# Nanobody variants against a Floricoccus GntR family regulator

Target, a GntR family transcriptional regulator from Floricoccus (possibly a single domain): MEFTKNSPIYQQIMEYIKHDIVAGKLEKDEKIPSVRELAVELSVNPNTVQHALSELERENILKSKRGLGRFVTDDEGIIKNMKKEEVKDLVENFTKTIKSLGFDLEETTSLVEEYFKGE

Starting nanobody, numbered sequentially along the chain: EVQLVESGGGLVQTGDSLRLSCAASGSTLSFLEMAWFRQAPGKQRELVARVDRYLSTDYADFAKVRFTISRDTAKQTVYLQMSSLRPEDTAVYYCAVALFTKAYWGQGTQVTVSS

Predicted complex (target, then binder):
């Protein structure tokens, strides 16, 4: 398997974890594996994992509980905003492309509905 | 540790269909990619299809029409639906998964297509 890497590794780890929170693999208030455990699982330097987790904590996506480790936020508002950000670029690019092809809103909505139902 | 359990292989006739399954376990995080590869006798292992965590798919040319890859993220399971099988599809089929930059491989399941 090949992976394109255009950003710092710690940012890629942050995005990986954010996606799992948005997708529900990591639930609100769930304990995150330790720096050491994640470094082994992801095959990355522990200092890079520590950097990524500290940044997620600074963004209030993770929270520390003294002596217990780091946990996913239980703030549903933060998680809702993360969902919006996850798809923002996708929706913006889709909209620009389909408008450039001459589709209006009604045509676009009908097309999306057709594909959504066809799966 | 990540473990992969493959199933669904076997002996079939030309024109038959098979569905391969691979269940992955042992990770607290989702897999970035899940894929099927195959290796025929005397040949190099080659990609059949891959699917990422956004359900975007990529197929080898020989698979584009006859095979469909899908995944169940909740079960961490990847499937390969193979239709209109031909003798040249005879191979050991391997499941592979990527967790961040690290890849894990299954033991393989034999698919044999007779005339």
């Amino acid at each position: 398997m090949e992976f394109t890497k255009n950003s710092p590794i710690y940012q890629q780890i942050m995005e990986y974890i954010k996606h799992d929170i948005v997708a529900g693999k990591l639930e609100k208030d769930e304990k995150i594996p330790s720096v050491r455990e994640l470094a082994v699982e992801l095959s990355v330097n522990p200092n890079t994992v520590q950097h990524a987790l500290s940044e997620l904590e600074r963004e209030n996506i993770l929270k520390s509980k003294r002596g217990l480790g780091r946990f996913v936020t239980d703030d549903e508002g933060i998680i809702k905003n993360m969902k919006k950000e996850e798809v923002k670029d996708l929706v913006e690019n889709f909209t620009k492309t389909i408008k450039s092809l001459g589709f209006d809103l009604e045509e676009t909505t009908s097309l999306v509905e057709e594909y959504f139902k066809g799966e | 540790e990540v473990q992969l359990v493959e199933s669904g292989g076997g002996l079939v006739q030309t024109g038959d269909s098979l569905r391969l399954s691979c269940a992955a376990s042992g990770s607290t995080l989702s897999f970035l990619e899940m894929a099927w590869f195959r290796q025929a006798p005397g040949k190099q292992r080659e990609l059949v299809a891959r699917v990422d965590r956004y359900l975007s798919t990529d197929y080898a040319d020989f698979a584009k029409v006859r095979f469909t890859i899908s995944r169940d993220t909740a079960k961490q399971t990847v499937y390969l639906q193979m239709s209109s099988l031909r003798p040249e599809d005879t191979a050991v089929y391997y499941c592979a998964v990527a967790l961040f930059t690290k890849a894990y491989w299954g033991q393989g399941t034999q698919v044999t297509v007779s005339s």

All structures and effects described here are computed predictions and may not match real binding.

## S27→G + L29→I + S30→G + Y54→K

Put simply, these mutations were predicted to make the nanobody hold the target less tightly. In the template (here the starting design), L29 of CDR1 lay against target Y16, L26 and L42, and S30 hydrogen-bonded to target Y16 and D20. Y54 of CDR2 contacted target H19 and E86. The variant could not be placed reliably, perhaps because the new glycines loosened CDR1.

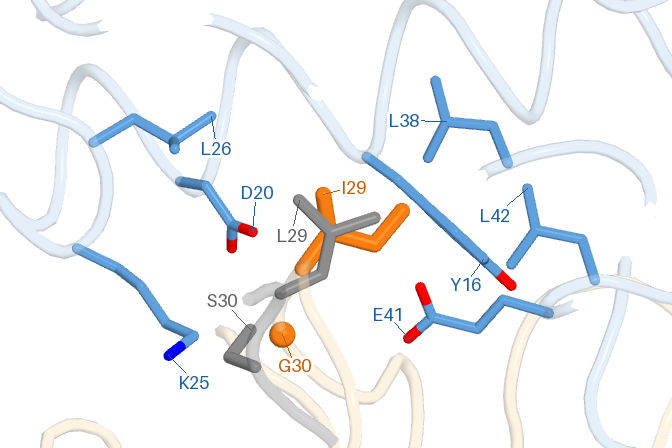
L29→I and S30→G near target Y16, D20, L26 and L42, with old side chains gray, new ones orange and target residues blue. Here and below, any dashes link polar atoms that lie close in one sampled model; the discussion ignores those that don't recur across predictions.

## S30→F + L32→Y + T101→P

This variant was examined next, and predicted binding was diminished. Binder L32 had rested on target F3 and bonded through its backbone to target Y16, while T101 of CDR3 only grazed the target. No dependable complex emerged. Phenylalanine lacks the hydroxyl S30 offered target D20, and proline restricts the backbone, but these effects could not be separated.

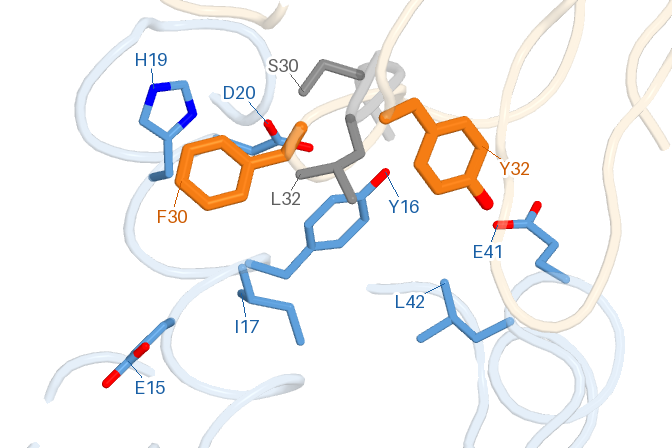
S30→F and L32→Y overlaid on the template's pose, near target Y16, H19 and D20.

## A35→G + R53→Y + Y54→P + F100→L

Against the template, the predicted binding advantage went to the template. Binder F100 had sat among target I9, Q12, I13, Y16, L42 and V44, a largely hydrophobic patch that leucine would probably fill less fully. R53 and Y54, both beside target H19, changed too. With the variant's position uncertain, no single cause stood out.

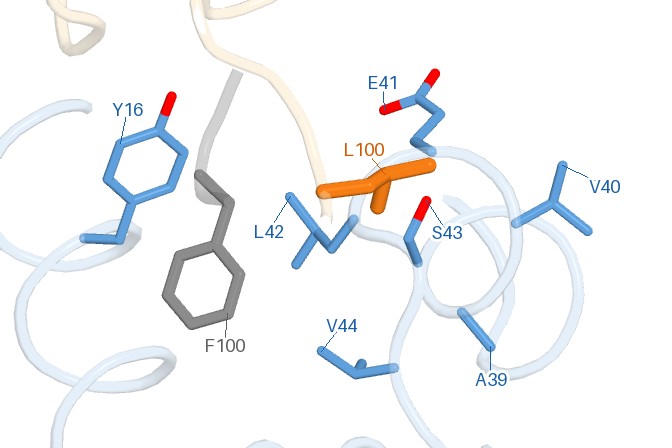
F100→L overlaid on the template's pose, near target Y16, L42 and V44.

## S27→A + Y54→F + T101→S

The model rated this a likely poorer binder than the template. Binder S27 and T101 had been marginal to the interface, and phenylalanine kept the ring of Y54 without the hydroxyl suited to bonding with target E86. These were mild changes, and the old contacts did not clearly explain why the model found no convincing arrangement.

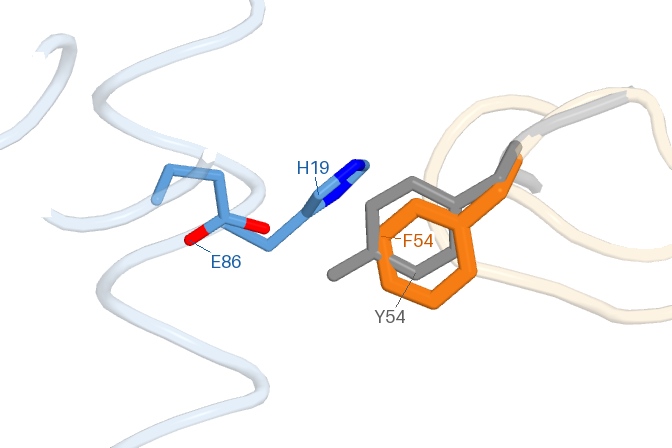
Y54→F overlaid on the template's pose, near target H19 and E86.

## L29→F + S30→Y + Y54→S + Y104→M

In short, these mutations were predicted to make the nanobody grip more tightly, and the variant became the template. Binder F29 kept leucine's contacts with target Y16, L26 and L42 and also reached I17, D20 and L38. Y30 retained the backbone hydrogen bonds to target Y16 and D20, trading serine's side-chain bond for contact with D20, A23 and K25. Binder S27 gained a backbone bond to target K25.

Neither S54 nor M104 engaged the target consistently. Binder L32 lost contact with target F3, and both L32 and F100 lost backbone bonds to target Y16. The broader aromatic surface of CDR1 plausibly outweighed these losses, though no mutation was tested alone.

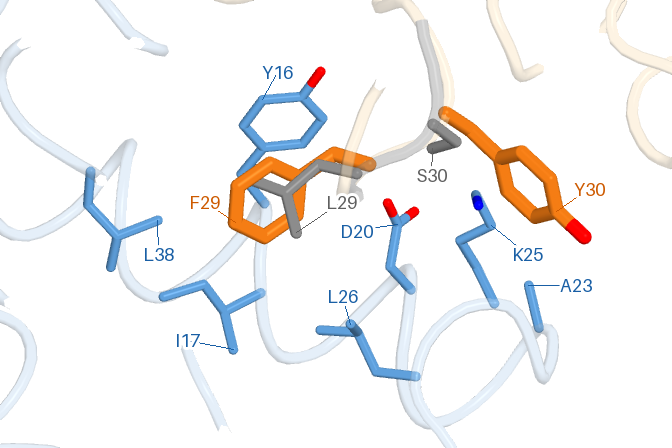
L29→F and S30→Y among target Y16, I17, D20, A23, K25, L26 and L38.

## T101→N

Here a single CDR3 mutation was examined, and it sharply diminished predicted binding. Binder T101 had leaned on target F3, and the asparagine variant had no trustworthy placement. In this template, threonine's methyl group may have suited the neighboring ring better than a polar amide did.

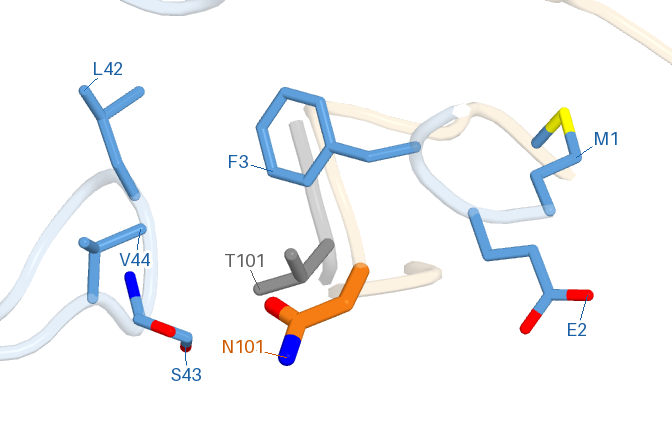
T101→N overlaid on the template's pose, near target F3, L42 and S43.

## T28→F + Y30→N + R53→W

Compared with the template for predicted binding, this variant lost by a wide margin. Binder T28 had touched target P33 and hydrogen-bonded to E41 through both backbone and side chain. R53 had bonded to target H19 and formed a salt bridge with D20. The mutations removed that hydroxyl, that charge and the Y30 ring together, and the model could not settle on a complex.

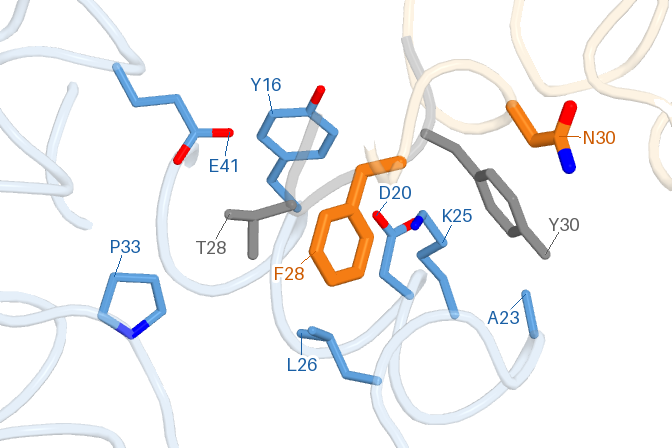
T28→F and Y30→N overlaid on the template's pose, near target D20, K25, P33 and E41.

## A98→I

Isoleucine here gave what was likely a far poorer binder than the template in the model. Binder A98 had no lasting contact with the target, so lost contacts did not explain the variant's uncertain placement. A β-branched side chain may have disturbed the base of CDR3.

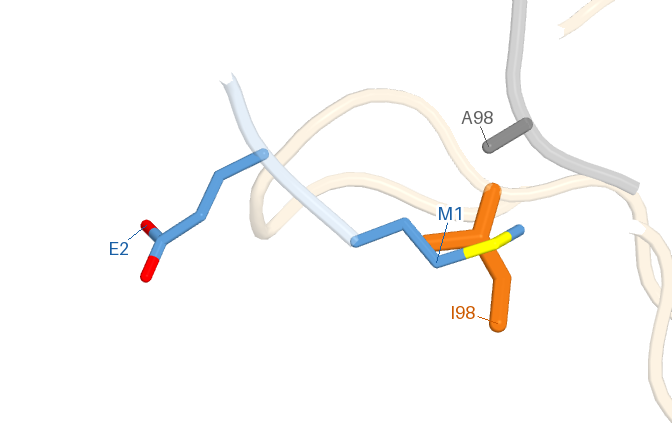
A98→I overlaid on the template's pose, near target M1 and E2.

## R53→L

Put simply, this mutation was predicted to weaken the nanobody's hold greatly, and it left no credible complex. Binder R53 had lain along target Y16 and H19, bonding to H19 and pairing with the negative charge of D20. Leucine offers only nonpolar contact, so this isolated change suggested that arginine's charged, hydrogen-bonding tip mattered.

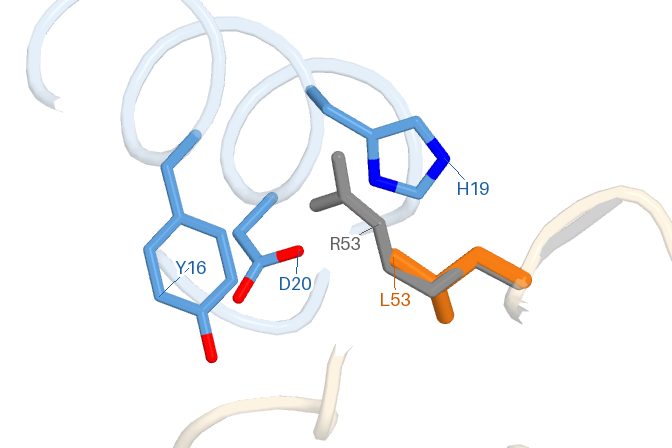
R53→L overlaid on the template's pose, near target Y16, H19 and D20.

## A98→R

When arginine was examined at this position, predicted binding was enhanced, and the variant became the template. The contacts did not explain why. Like alanine, R98 did not engage the target consistently, while binder L99 lost contact with target Y16 and K102 with target S43. An indirect effect on CDR3 was possible, and size alone evidently did not account for the isoleucine result.

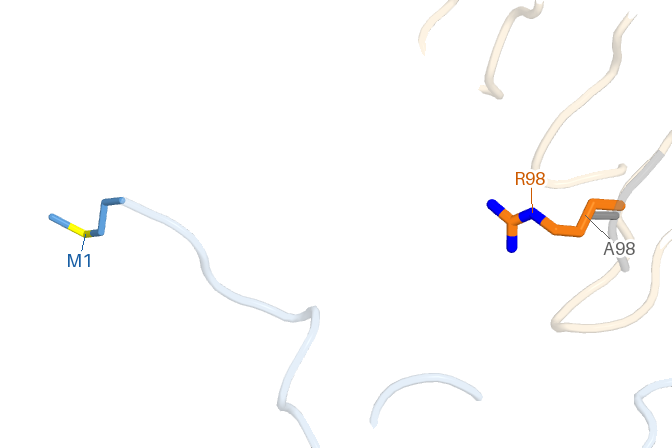
A98→R near target M1.

## T28→P + F29→M + Y30→H + L99→F

Set against the template, this variant was at a large disadvantage in predicted binding, and its position was unresolved. Proline has neither the backbone NH nor the hydroxyl that T28 could offer target E41. Methionine and histidine may have covered less of the surface around target Y16 and D20 than F29 and Y30 had. L99, which lay against target E41, grew bulkier as well.

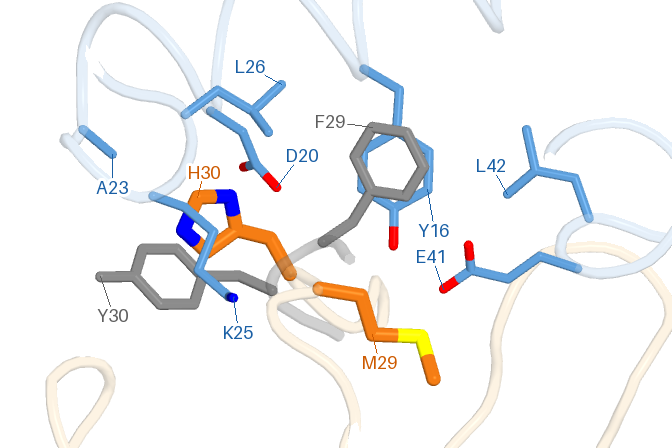
F29→M and Y30→H overlaid on the template's pose, near target Y16, D20, A23 and L26.

## T28→Y + R53→S + L99→I

This was likely a much poorer binder than the template, according to the model, which produced no reliable complex. Serine could not replace the salt bridge from binder R53 to target D20, consistent with the leucine result. The other mutations altered side chains that had flanked target E41, so the causes remained mixed.

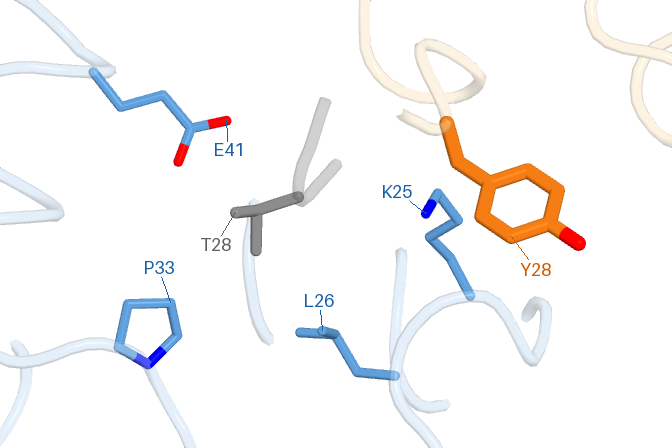
T28→Y overlaid on the template's pose, near target K25, P33 and E41.

## S27→V + R53→Q + K102→R

In plain terms, these mutations were expected to make the nanobody stick far less tightly. Binder S27 had bonded to target K25 through its backbone, and K102 had only brushed target V40, E41 and S43. Glutamine can hydrogen-bond but lacks the charge R53 paired with target D20, a plausible contributor to the variant's doubtful placement.

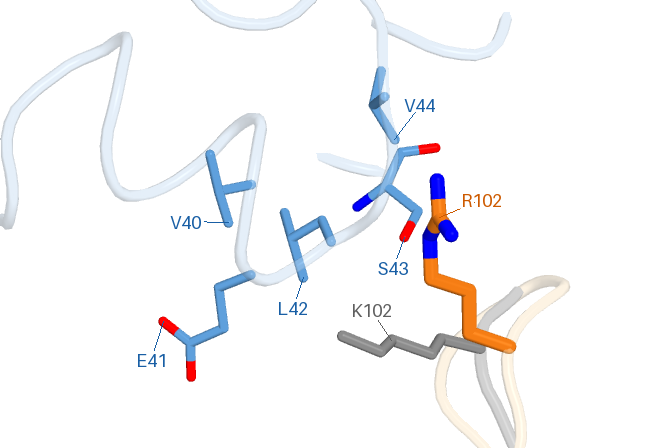
K102→R overlaid on the template's pose, near target V40, E41 and S43.

## T28→K + Y30→T + F31→Y + L99→R

This combination greatly diminished predicted binding, although the complex remained interpretable. Binder R99 gained a salt bridge with target E41 and a backbone bond to Y16, but K28 lost threonine's bonds to E41. T30 kept the backbone bonds and added a side-chain bond to target D20, while giving up the ring's contact with A23 and K25. Y31 made no consistent contact.

Binder S27 also lost its bond to target K25, and F29 lost target I17 and L42. The new polar contacts apparently did not compensate for a less snugly seated CDR1.

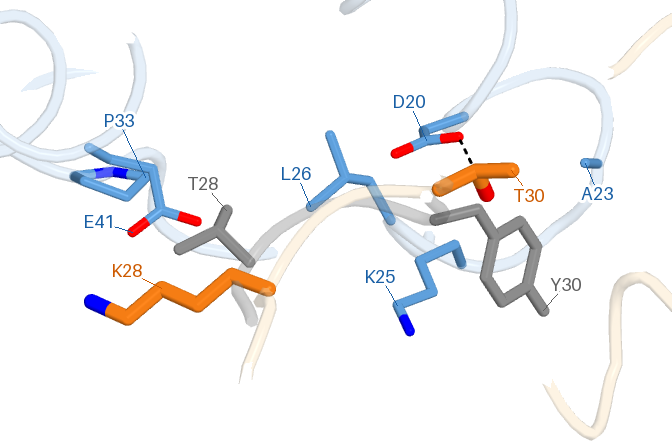
Y30→T and T28→K near target D20, A23, K25, P33 and E41.

## Y30→D

Between this variant and the template, predicted binding strongly favored the template. Binder Y30 had spread across target D20, A23 and K25. Aspartate removed that ring and would bring a negative charge close to target D20. Either effect could explain why the model could not position the variant with confidence.

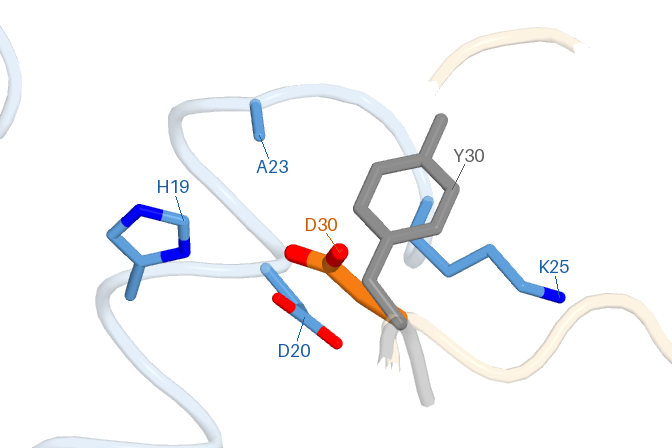
Y30→D overlaid on the template's pose, near target D20, A23 and K25.

## F31→P + T101→N + M104→Y

The model made this a likely better binder than the template, and it was carried forward. Where binder T101 had only skimmed target L42 and S43, N101 formed a backbone-to-backbone bond with L42, bonded to the S43 backbone and rested against S43. The restored Y104 bonded to the backbone of target E41, and K102 settled against target E41 and S43. P31, like phenylalanine, hardly reached target Y16.

T101→N alone had been strongly unfavorable in an earlier template. Its fit here may have depended on R98, P31 or Y104, so the gain belonged to the combination.

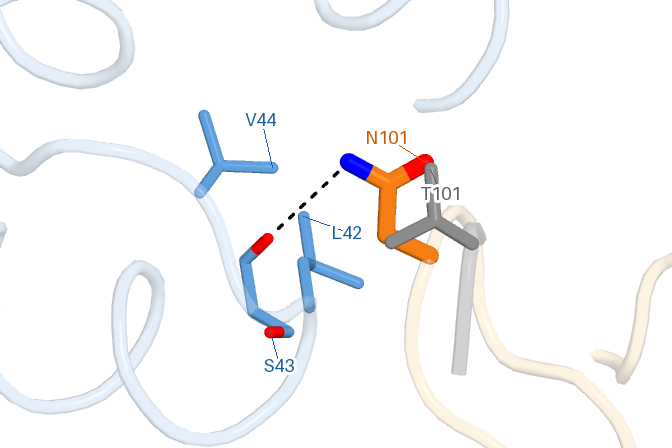
T101→N beside target L42, S43 and V44.

## Y30→I + L32→R + K102→N

Put simply, these mutations were predicted to loosen the nanobody's grip severely, leaving no well-defined complex. They removed the Y30 ring and put a charge where binder L32 had met the aromatic target residues F3 and Y16. K102 had bonded to the backbone of target V40 and lain along E41 and S43, a span probably too long for asparagine.

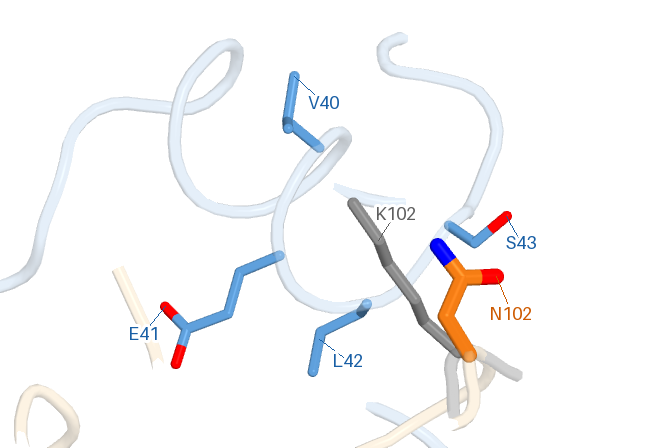
K102→N overlaid on the template's pose, near target V40, E41 and S43.

## P31→Q + L32→T + L99→V + N101→S

With this set of mutations, predicted binding was much diminished, and the variant's placement was unreliable. Shorter side chains at binder positions 32 and 99 may have reduced contact with target F3, Y16 and E41. Serine might also have fallen short of the S43 backbone that N101 reached on the target. Their separate contributions were unknown.

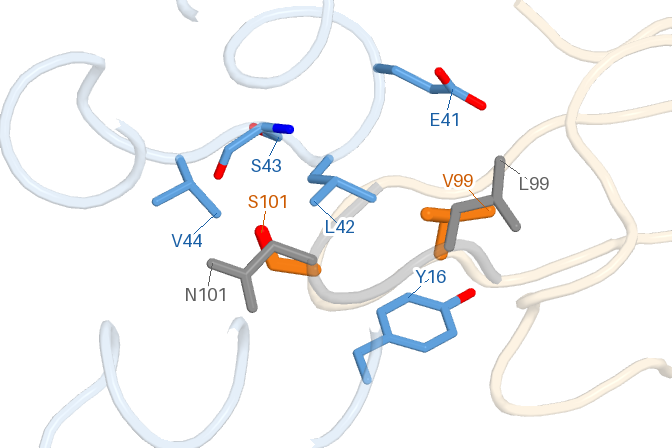
N101→S and L99→V overlaid on the template's pose, near target E41, L42 and S43.

## The final design and what the target favors

The best design carried L29→F + S30→Y + F31→P + Y54→S + A98→R + T101→N, with Y104 back as it began. It was predicted to bind far better than the starting nanobody, with a confidently modelled interface.

Final sequence: EVQLVESGGGLVQTGDSLRLSCAASGSTFYPLEMAWFRQAPGKQRELVARVDRSLSTDYADFAKVRFTISRDTAKQTVYLQMSSLRPEDTAVYYCAVRLFNKAYWGQGTQVTVSS

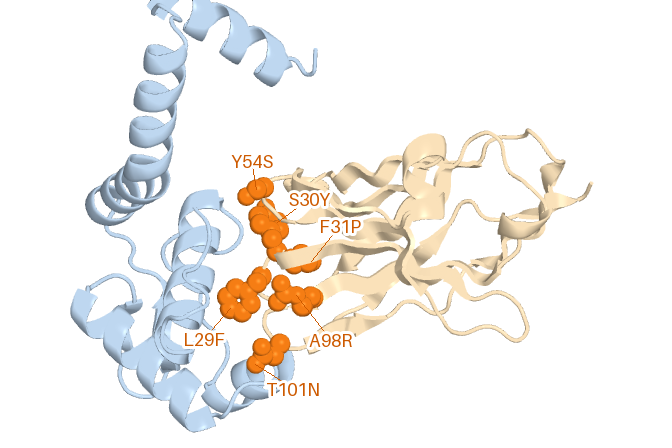
The whole final complex, with the target pale blue, the binder pale orange and side chains that differ from the start as orange spheres.

The predictions favored aromatic side chains on both sides of target Y16: binder F29 toward I17, L26, L38 and L42, and F100 toward I9, I13 and V44. They also favored Y30 across target D20, A23 and K25, a nonpolar L32 by target F3, and R53 to pair with target H19 and D20.

Along target V40 to S43, the favored pattern was hydrogen bonding. Binder T28 bonded to E41, with L99 alongside, while N101, K102 and Y104 bonded to the target's backbone. N101 was favorable only in its final surroundings, and R98 helped without an evident contact.

The clearest things to avoid, from single mutations, were aspartate at binder position 30, leucine in place of R53 and isoleucine at 98. Every variant that replaced T28, L32, L99 or F100 also fared worse in the predictions, though always with other mutations present.